Sequence changes in a minibinder against Rhodanobacter amicyanin

The target is amicyanin from Rhodanobacter.

Target sequence: MKKTMTLPNIRRYGMSCMTACLWLLSATFSVQASTPTQGVDISKMAFRPGDMTVKPGTKVTWTNRDQIPHTVTSKDKGGVLTSQGLDTGDSYSYTFTQPGDYVYFCTVHPFMIGVVHVRK

Starting binder sequence: YSIDRRELLRDLRLARDGLGINDPAEAERLFRLMEPYYAKSPGDRRKFREIFREFLREMEAAA

This is the structural model for those sequences.
Amino acid sequence: MKKTMTLPNIRRYGMSCMTACLWLLSATFSVQASTPTQGVDISKMAFRPGDMTVKPGTKVTWTNRDQIPHTVTSKDKGGVLTSQGLDTGDSYSYTFTQPGDYVYFCTVHPFMIGVVHVRK
Amino acid sequence: YSIDRRELLRDLRLARDGLGINDPAEAERLFRLMEPYYAKSPGDRRKFREIFREFLREMEAAA
């Protein structure tokens, strides 16, 4: 009577459930790779490190550790580095996607020079 | 500020290259720009000058 219809349906759903679990596991295994990150301290009137090499896709974060303000500004007019004034503890970040050499300076203290080499 | 010799020489080389200073005679401009920020006391002023002379000798040897 009504009991015989239950067993076939459970077995069919069991097989579909195993297949769906494999599919769901594949769909949920998107490994989210972290963005490569490098830090630069602005301290003692310099960028530290002042000369660094990174791969394309690296996020660089400048943090001002000095008691006076600084900027991170590209030497080339129209360059990609255009921070505002950074007070003590402020940070500025940029993600480098294009290979090349990126020379920058502090607009308040033009002798403060740094360079990021972006190399594959 | 405690002046560290290796750090200051590195800072001087970066500043020289970034400002386009090509010879030791031009390097006096770099001294005038940087010295007020690094040398707050007579002792620091002497140490800065000593390290700057070492930097000039590096430039002269490479010329």

All structures and binding effects described here are computed predictions, not measurements.

1. Changing binder Gly18 to Phe makes predicted binding far weaker than that of the starting design, which serves as the template until a variant outranks it. Gly18 lies in helix 1, where its backbone forms a hydrogen bond with target Lys75. The variant cannot be placed reliably on the target, so its contacts are unknown. Glycine has no side chain, and a bulky ring here may prevent the helix from approaching so closely.

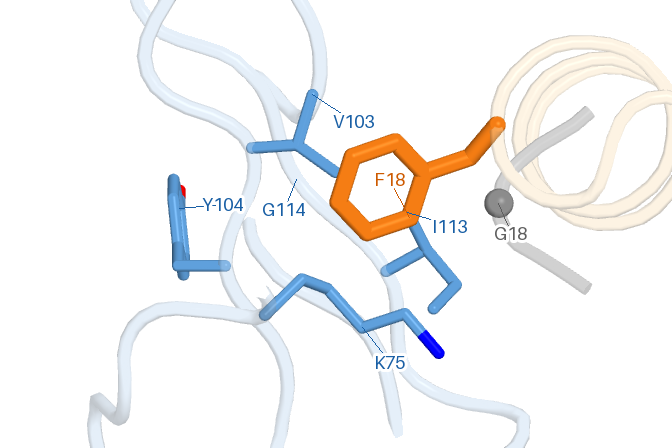
Gly18 to Phe overlaid on the template's pose, with the old residue in gray, the new one in orange and target residues, including Lys75, Tyr104 and Ile113, in blue. Throughout, dashed lines are the polar contacts of just the one model drawn; only those that persist from model to model count as bonds in the text.

2. The variant with Asp11 to Arg, in helix 1, ranks far lower and is set aside. In the template, Asp11 forms a salt bridge with target Arg48; with arginine, no dependable binding arrangement emerges. Reversing the charge probably replaces that attraction with repulsion between two positive side chains.

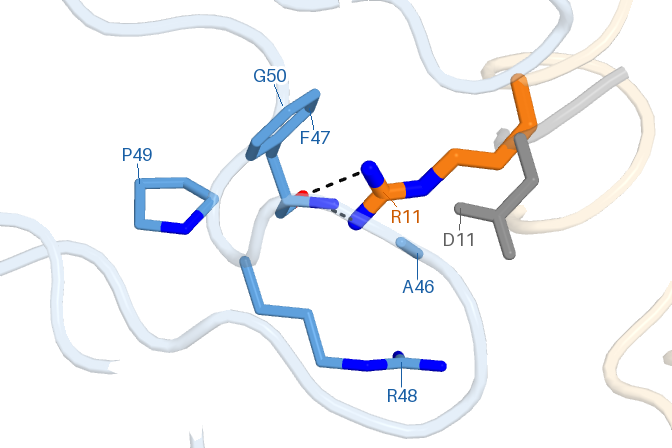
Asp11 to Arg, shown with target Ala46, Phe47 and Arg48.

3. Glu7 to Asp and Gly18 to Phe, made together in helix 1, are strongly disfavored by the calculation. Glu7 forms salt bridges with target Lys44 and Arg48 and also lies against Arg48. Aspartate keeps the charge but has less reach. The variant's placement is uncertain, and since Phe18 is already very costly alone, the effect of the shorter acid cannot be separated out.

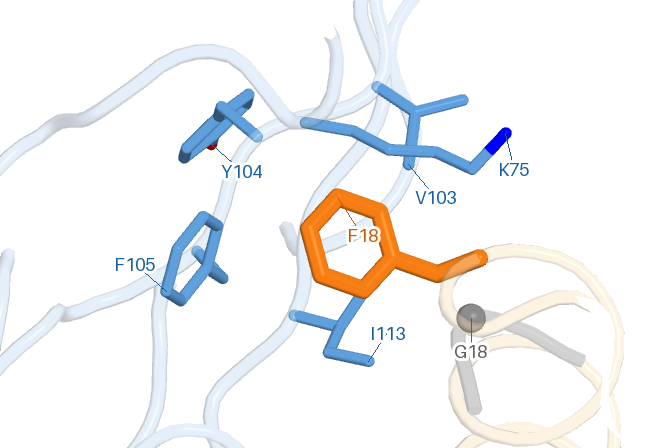
Gly18 to Phe, shown with target Lys75, Tyr104, Phe105 and Ile113.

4. With Leu33 to Asn, in helix 2, the binder is predicted to bind worse, and the template stays. Leu33 only grazes target Phe111, yet the variant has no well-defined position on the target. Such a light contact does not fully explain the loss, although a polar amide may suit the neighboring aromatic ring less well, and asparagine is a poorer helix former than leucine.

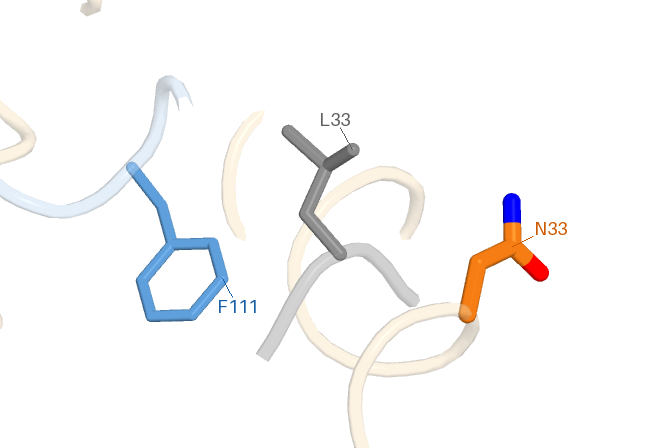
Leu33 to Asn beside target Phe111, overlaid on the template's pose.

5. Leu14 to Asn, in helix 1, comes out behind in the prediction. Leu14 rests against target Gly50, whose lack of a side chain leaves the backbone open to close packing. The modelled complex is too uncertain to assign contacts to Asn14, but a smaller, polar residue would plausibly cover this surface less well.

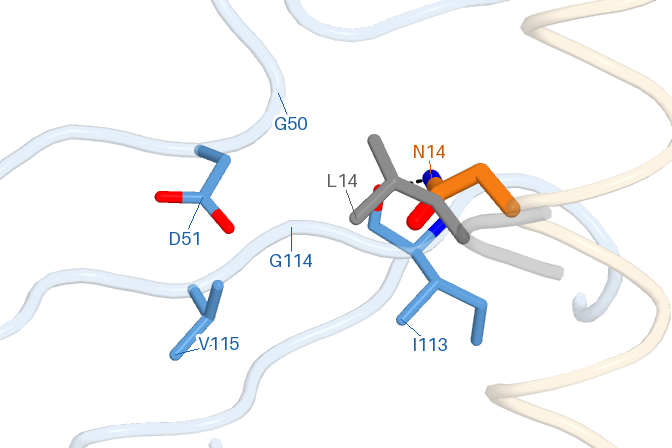
Leu14 to Asn, shown with target Gly50, Asp51, Ile113 and Val115.

6. Combining Glu7 to Arg with Ala15 to Ile, both in helix 1, gives far weaker predicted binding. The template pairs Glu7 with target Lys44 and Arg48 and sets the methyl group of Ala15 against target Phe111, whereas the variant finds no reliable fit. Charge repulsion at position 7 and crowding at position 15 are both plausible causes, and this variant does not distinguish them.

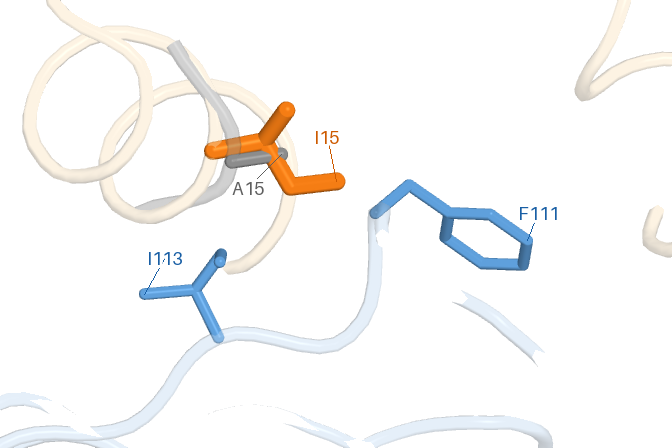
Ala15 to Ile near target Phe111 and Ile113, overlaid on the template's pose.

7. Tyr1 to Trp, in the loop at the binder's N terminus, is predicted to bind far better. Tyr1 lies against target Lys44, and Trp1 keeps that contact while also reaching target Met45. The larger indole ring probably covers more nonpolar surface, spanning the hydrocarbon part of the lysine and the adjacent methionine. This variant becomes the template.

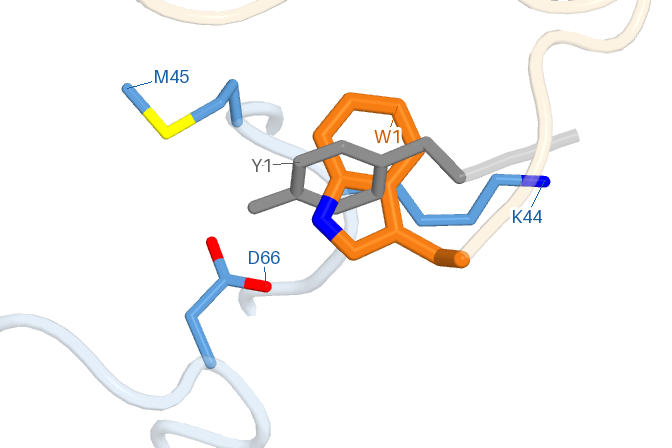
Tyr1 to Trp, shown with target Lys44, Met45 and Asp66.

8. Asp11 to Arg together with Ala15 to Pro ranks far lower than the new template. In that template, Asp11 is paired with target Arg48, and Ala15 makes only light contact with target Phe111 and Ile113. No trustworthy arrangement is found for the variant. The charge reversal was already strongly disfavored alone, and proline may additionally distort helix 1, but their shares in this loss are unresolved.

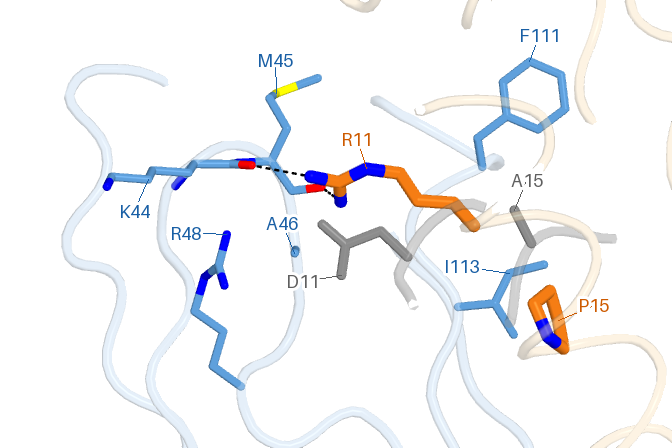
Asp11 to Arg and Ala15 to Pro, shown with target Ala46, Arg48, Phe111 and Ile113.

9. The calculation strongly disfavors Leu14 to Arg, and leucine is retained. Where Leu14 sits snugly against target Gly50, Arg14 only brushes Gly50 and target Ile113. It forms no salt bridge with the nearby target Asp51 to compensate. Taken with the asparagine variant, this suggests that the position needs compact nonpolar packing, which neither polar replacement supplies.

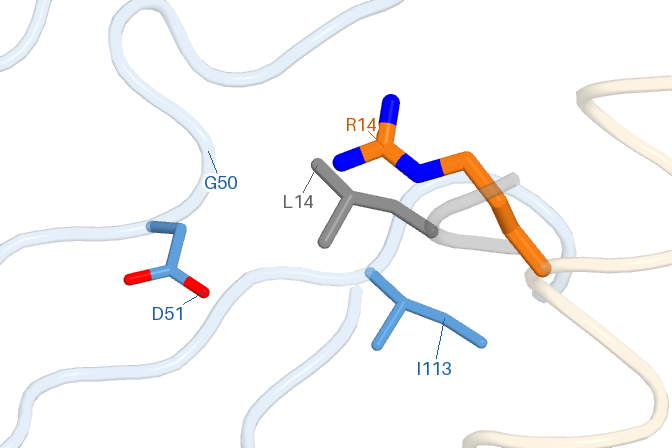
Leu14 to Arg, shown with target Gly50, Asp51 and Ile113.

10. Asp23 to Ser, in the loop between helices 1 and 2, comes out far behind in the prediction. Neither residue makes a persistent contact with the target. Elsewhere, binder Glu7 regains a salt bridge with target Arg48 and binder Leu19 again rests on target Phe111, as in the starting design, so the contacts do not explain the result. One possibility is that Asp23 helps stabilize the binder's own fold at the start of helix 2.

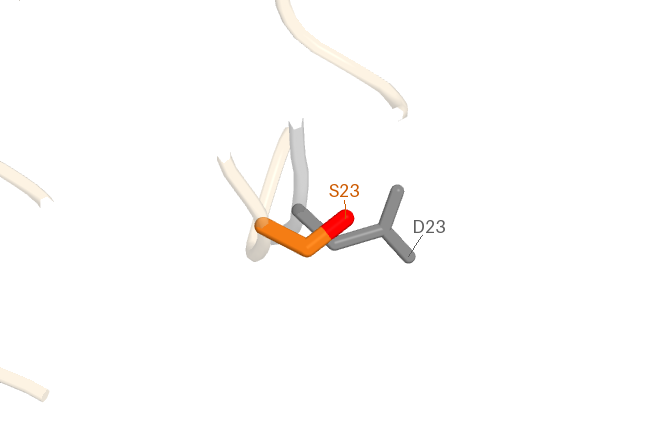
Asp23 to Ser, with no target residue close enough to be drawn.

11. When Asp11 to Arg is made alone on the Trp1 template, predicted binding is far weaker. The salt bridge to target Arg48 disappears and the binder shifts, bringing Arg11 against target Phe111. In this arrangement, binder Glu7 loses its salt bridge with target Lys44 and its packing against Arg48, while binder Leu14 leaves target Gly50. The acid at position 11 therefore appears to help hold helix 1 in register, consistent with the losses in variants 2 and 8.

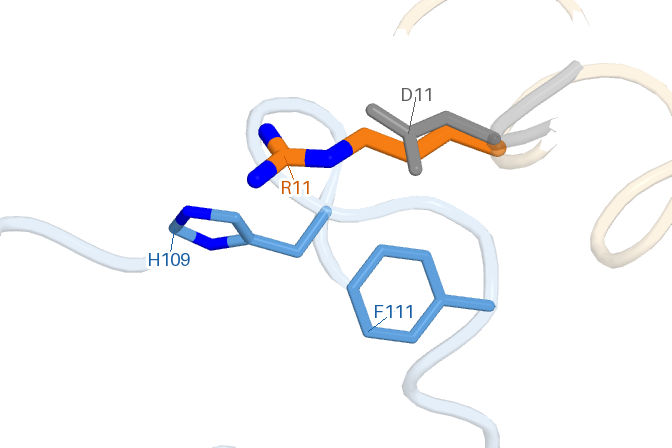
Asp11 to Arg near target His109 and Phe111, with the template overlaid on the variant's pose.

12. Changing Tyr37 to Met, in helix 2, yields a variant that ranks far lower. Tyr37 nestles against target Met45, His109 and Phe111, and without it the binder's placement becomes uncertain. Methionine is hydrophobic, but its narrow, flexible chain probably cannot span these residues as a broad, rigid ring does.

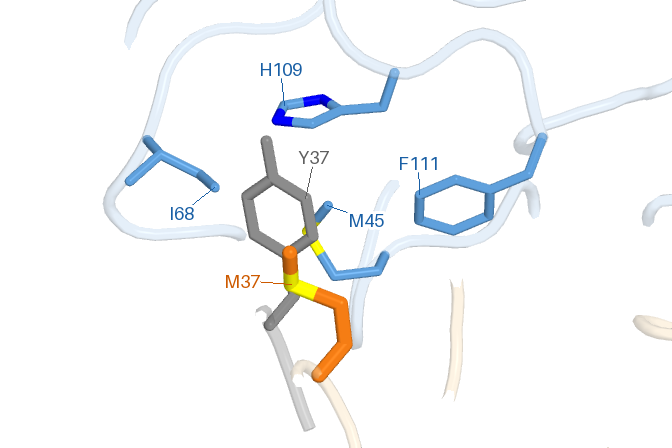
Tyr37 to Met, shown with target Met45, Ile68, His109 and Phe111.

13. A variant carrying Leu14 to Ala and Leu19 to Ala is predicted to bind far worse. In the template, Leu14 covers target Gly50, while Leu19 skims target Lys75, Pro110 and Phe111. The variant gives no reliable model of the complex. Alanine suits a helix well, so lost nonpolar bulk along helix 1 is the likelier cause, though neither change can be assigned the loss individually.

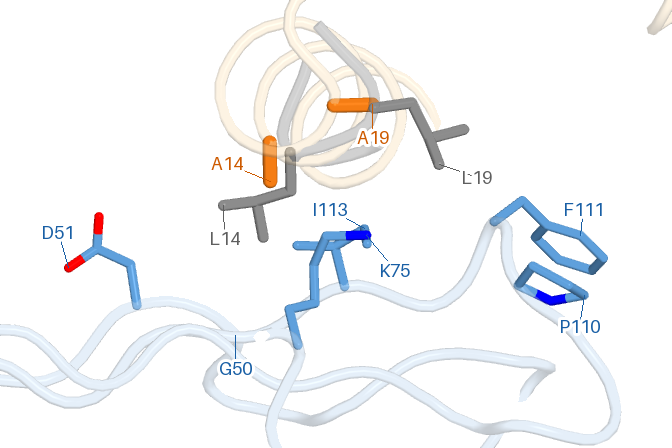
Leu14 to Ala and Leu19 to Ala near target Gly50, Lys75, Pro110 and Phe111, overlaid on the template's pose.

14. On its own, Ala15 to Pro is strongly disfavored by the calculation. Ala15 has only marginal contact with target Phe111 and Ile113, and the contacts of Pro15 cannot be established. Proline lacks the backbone amide hydrogen needed for helical hydrogen bonding, so it probably bends helix 1 and displaces neighboring interface residues.

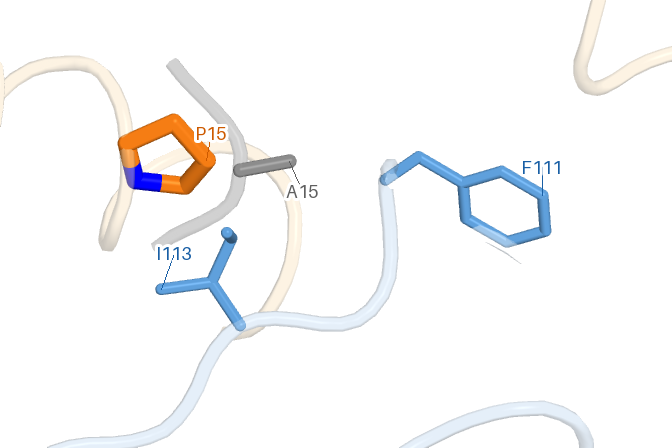
Ala15 to Pro near target Phe111 and Ile113, overlaid on the template's pose.

15. Asp4 to Met, in the loop leading into helix 1, falls far behind the template in the prediction. Asp4 scarcely reaches target Lys44, and the variant has no settled position on the target. Direct contact alone does not account for so large a loss. The aspartate may cap the start of the helix or add favorable negative charge near the lysine, neither of which methionine does.

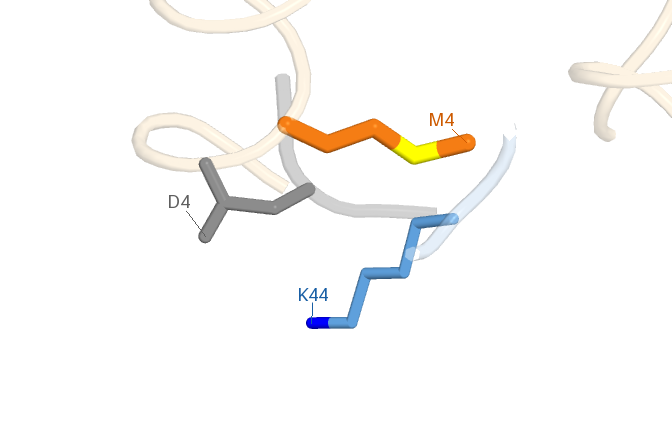
Asp4 to Met, shown with target Lys44.

16. With Leu33 to Met and Tyr38 to Phe, both in helix 2, predicted binding is stronger. Met33 lies firmly against target Phe111, which Leu33 only grazes. Phe38 gives up the hydrogen bond that Tyr38 makes to the backbone of target Lys44 in the template, but keeps the contact with target Met45 and adds one with Phe111. Fuller nonpolar coverage of Phe111 seems to outweigh the lost bond, although neither change is tested alone. Both are carried into the template.

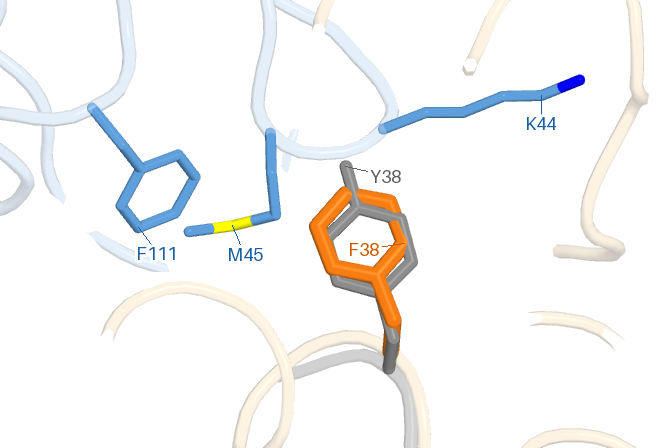
Tyr38 to Phe, shown with target Lys44, Met45 and Phe111.

17. Ala15 to Asp combined with Tyr37 to Met ranks far lower than the updated template. There, Ala15 sits against target Phe111, and Tyr37 spans target Met45, His109 and Phe111; the variant cannot be positioned with confidence. A charge pressed against the Phe111 ring would probably be costly, but Met37 was strongly disfavored alone, so the contribution of Asp15 remains unknown.

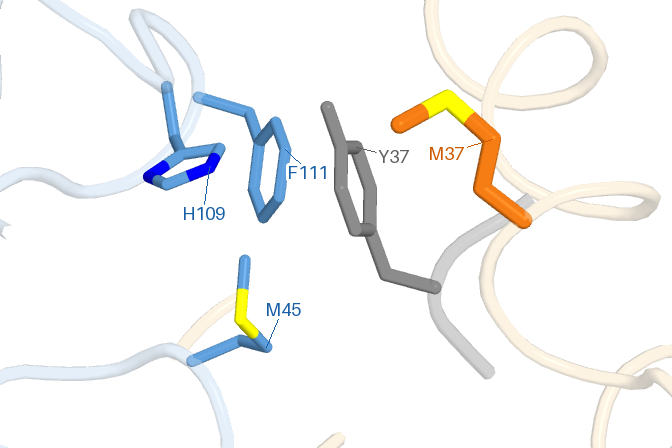
Tyr37 to Met near target Met45, His109 and Phe111, overlaid on the template's pose.

The best design overall is variant 16, which carries Tyr1 to Trp, Leu33 to Met and Tyr38 to Phe. It is predicted to bind far better than the starting design, and its interface is modelled with confidence.

Final binder sequence: WSIDRRELLRDLRLARDGLGINDPAEAERLFRMMEPYFAKSPGDRRKFREIFREFLREMEAAA

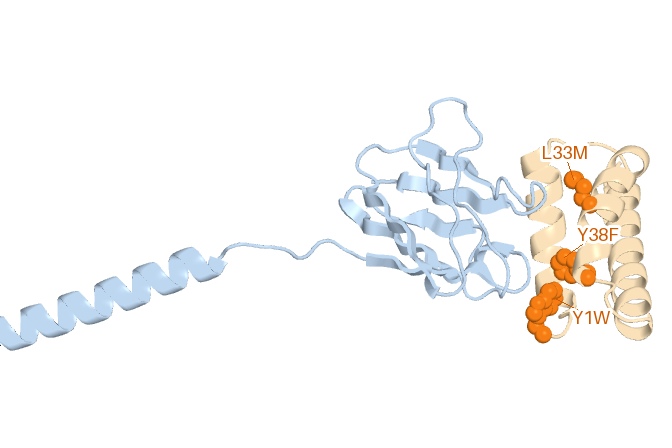
The final complex, with the target in pale blue, the binder in pale orange and the changed side chains Trp1, Met33 and Phe38 as orange spheres.

Against this target, the predictions favor broad nonpolar coverage of Met45 and Phe111. On the binder, this means a large aromatic residue at position 1, where tryptophan spans target Lys44 and Met45, and a ring at position 37, where tyrosine also reaches target His109. Binder Met33, Met34 and Phe38 gather around target Phe111, together with the small Ala15. Leucine at position 14 extends the packing to target Gly50.

Beside this patch, the predictions favor acidic binder residues facing the target's positive charges: Glu7 for Lys44 and Arg48, and especially Asp11 for Arg48. They also favor keeping binder Gly18 and the loop residues Asp4 and Asp23, even though these aspartates make little or no contact with the target.

The calculations disfavor a positive charge at binder position 11, polar replacements at 14 or 33, proline at 15, a bulky ring at 18 and methionine in place of the ring at 37. Aspartate or arginine at 7, isoleucine or aspartate at 15 and alanine at 14 or 19 appear only in disfavored combinations, so the case against each of them is less certain.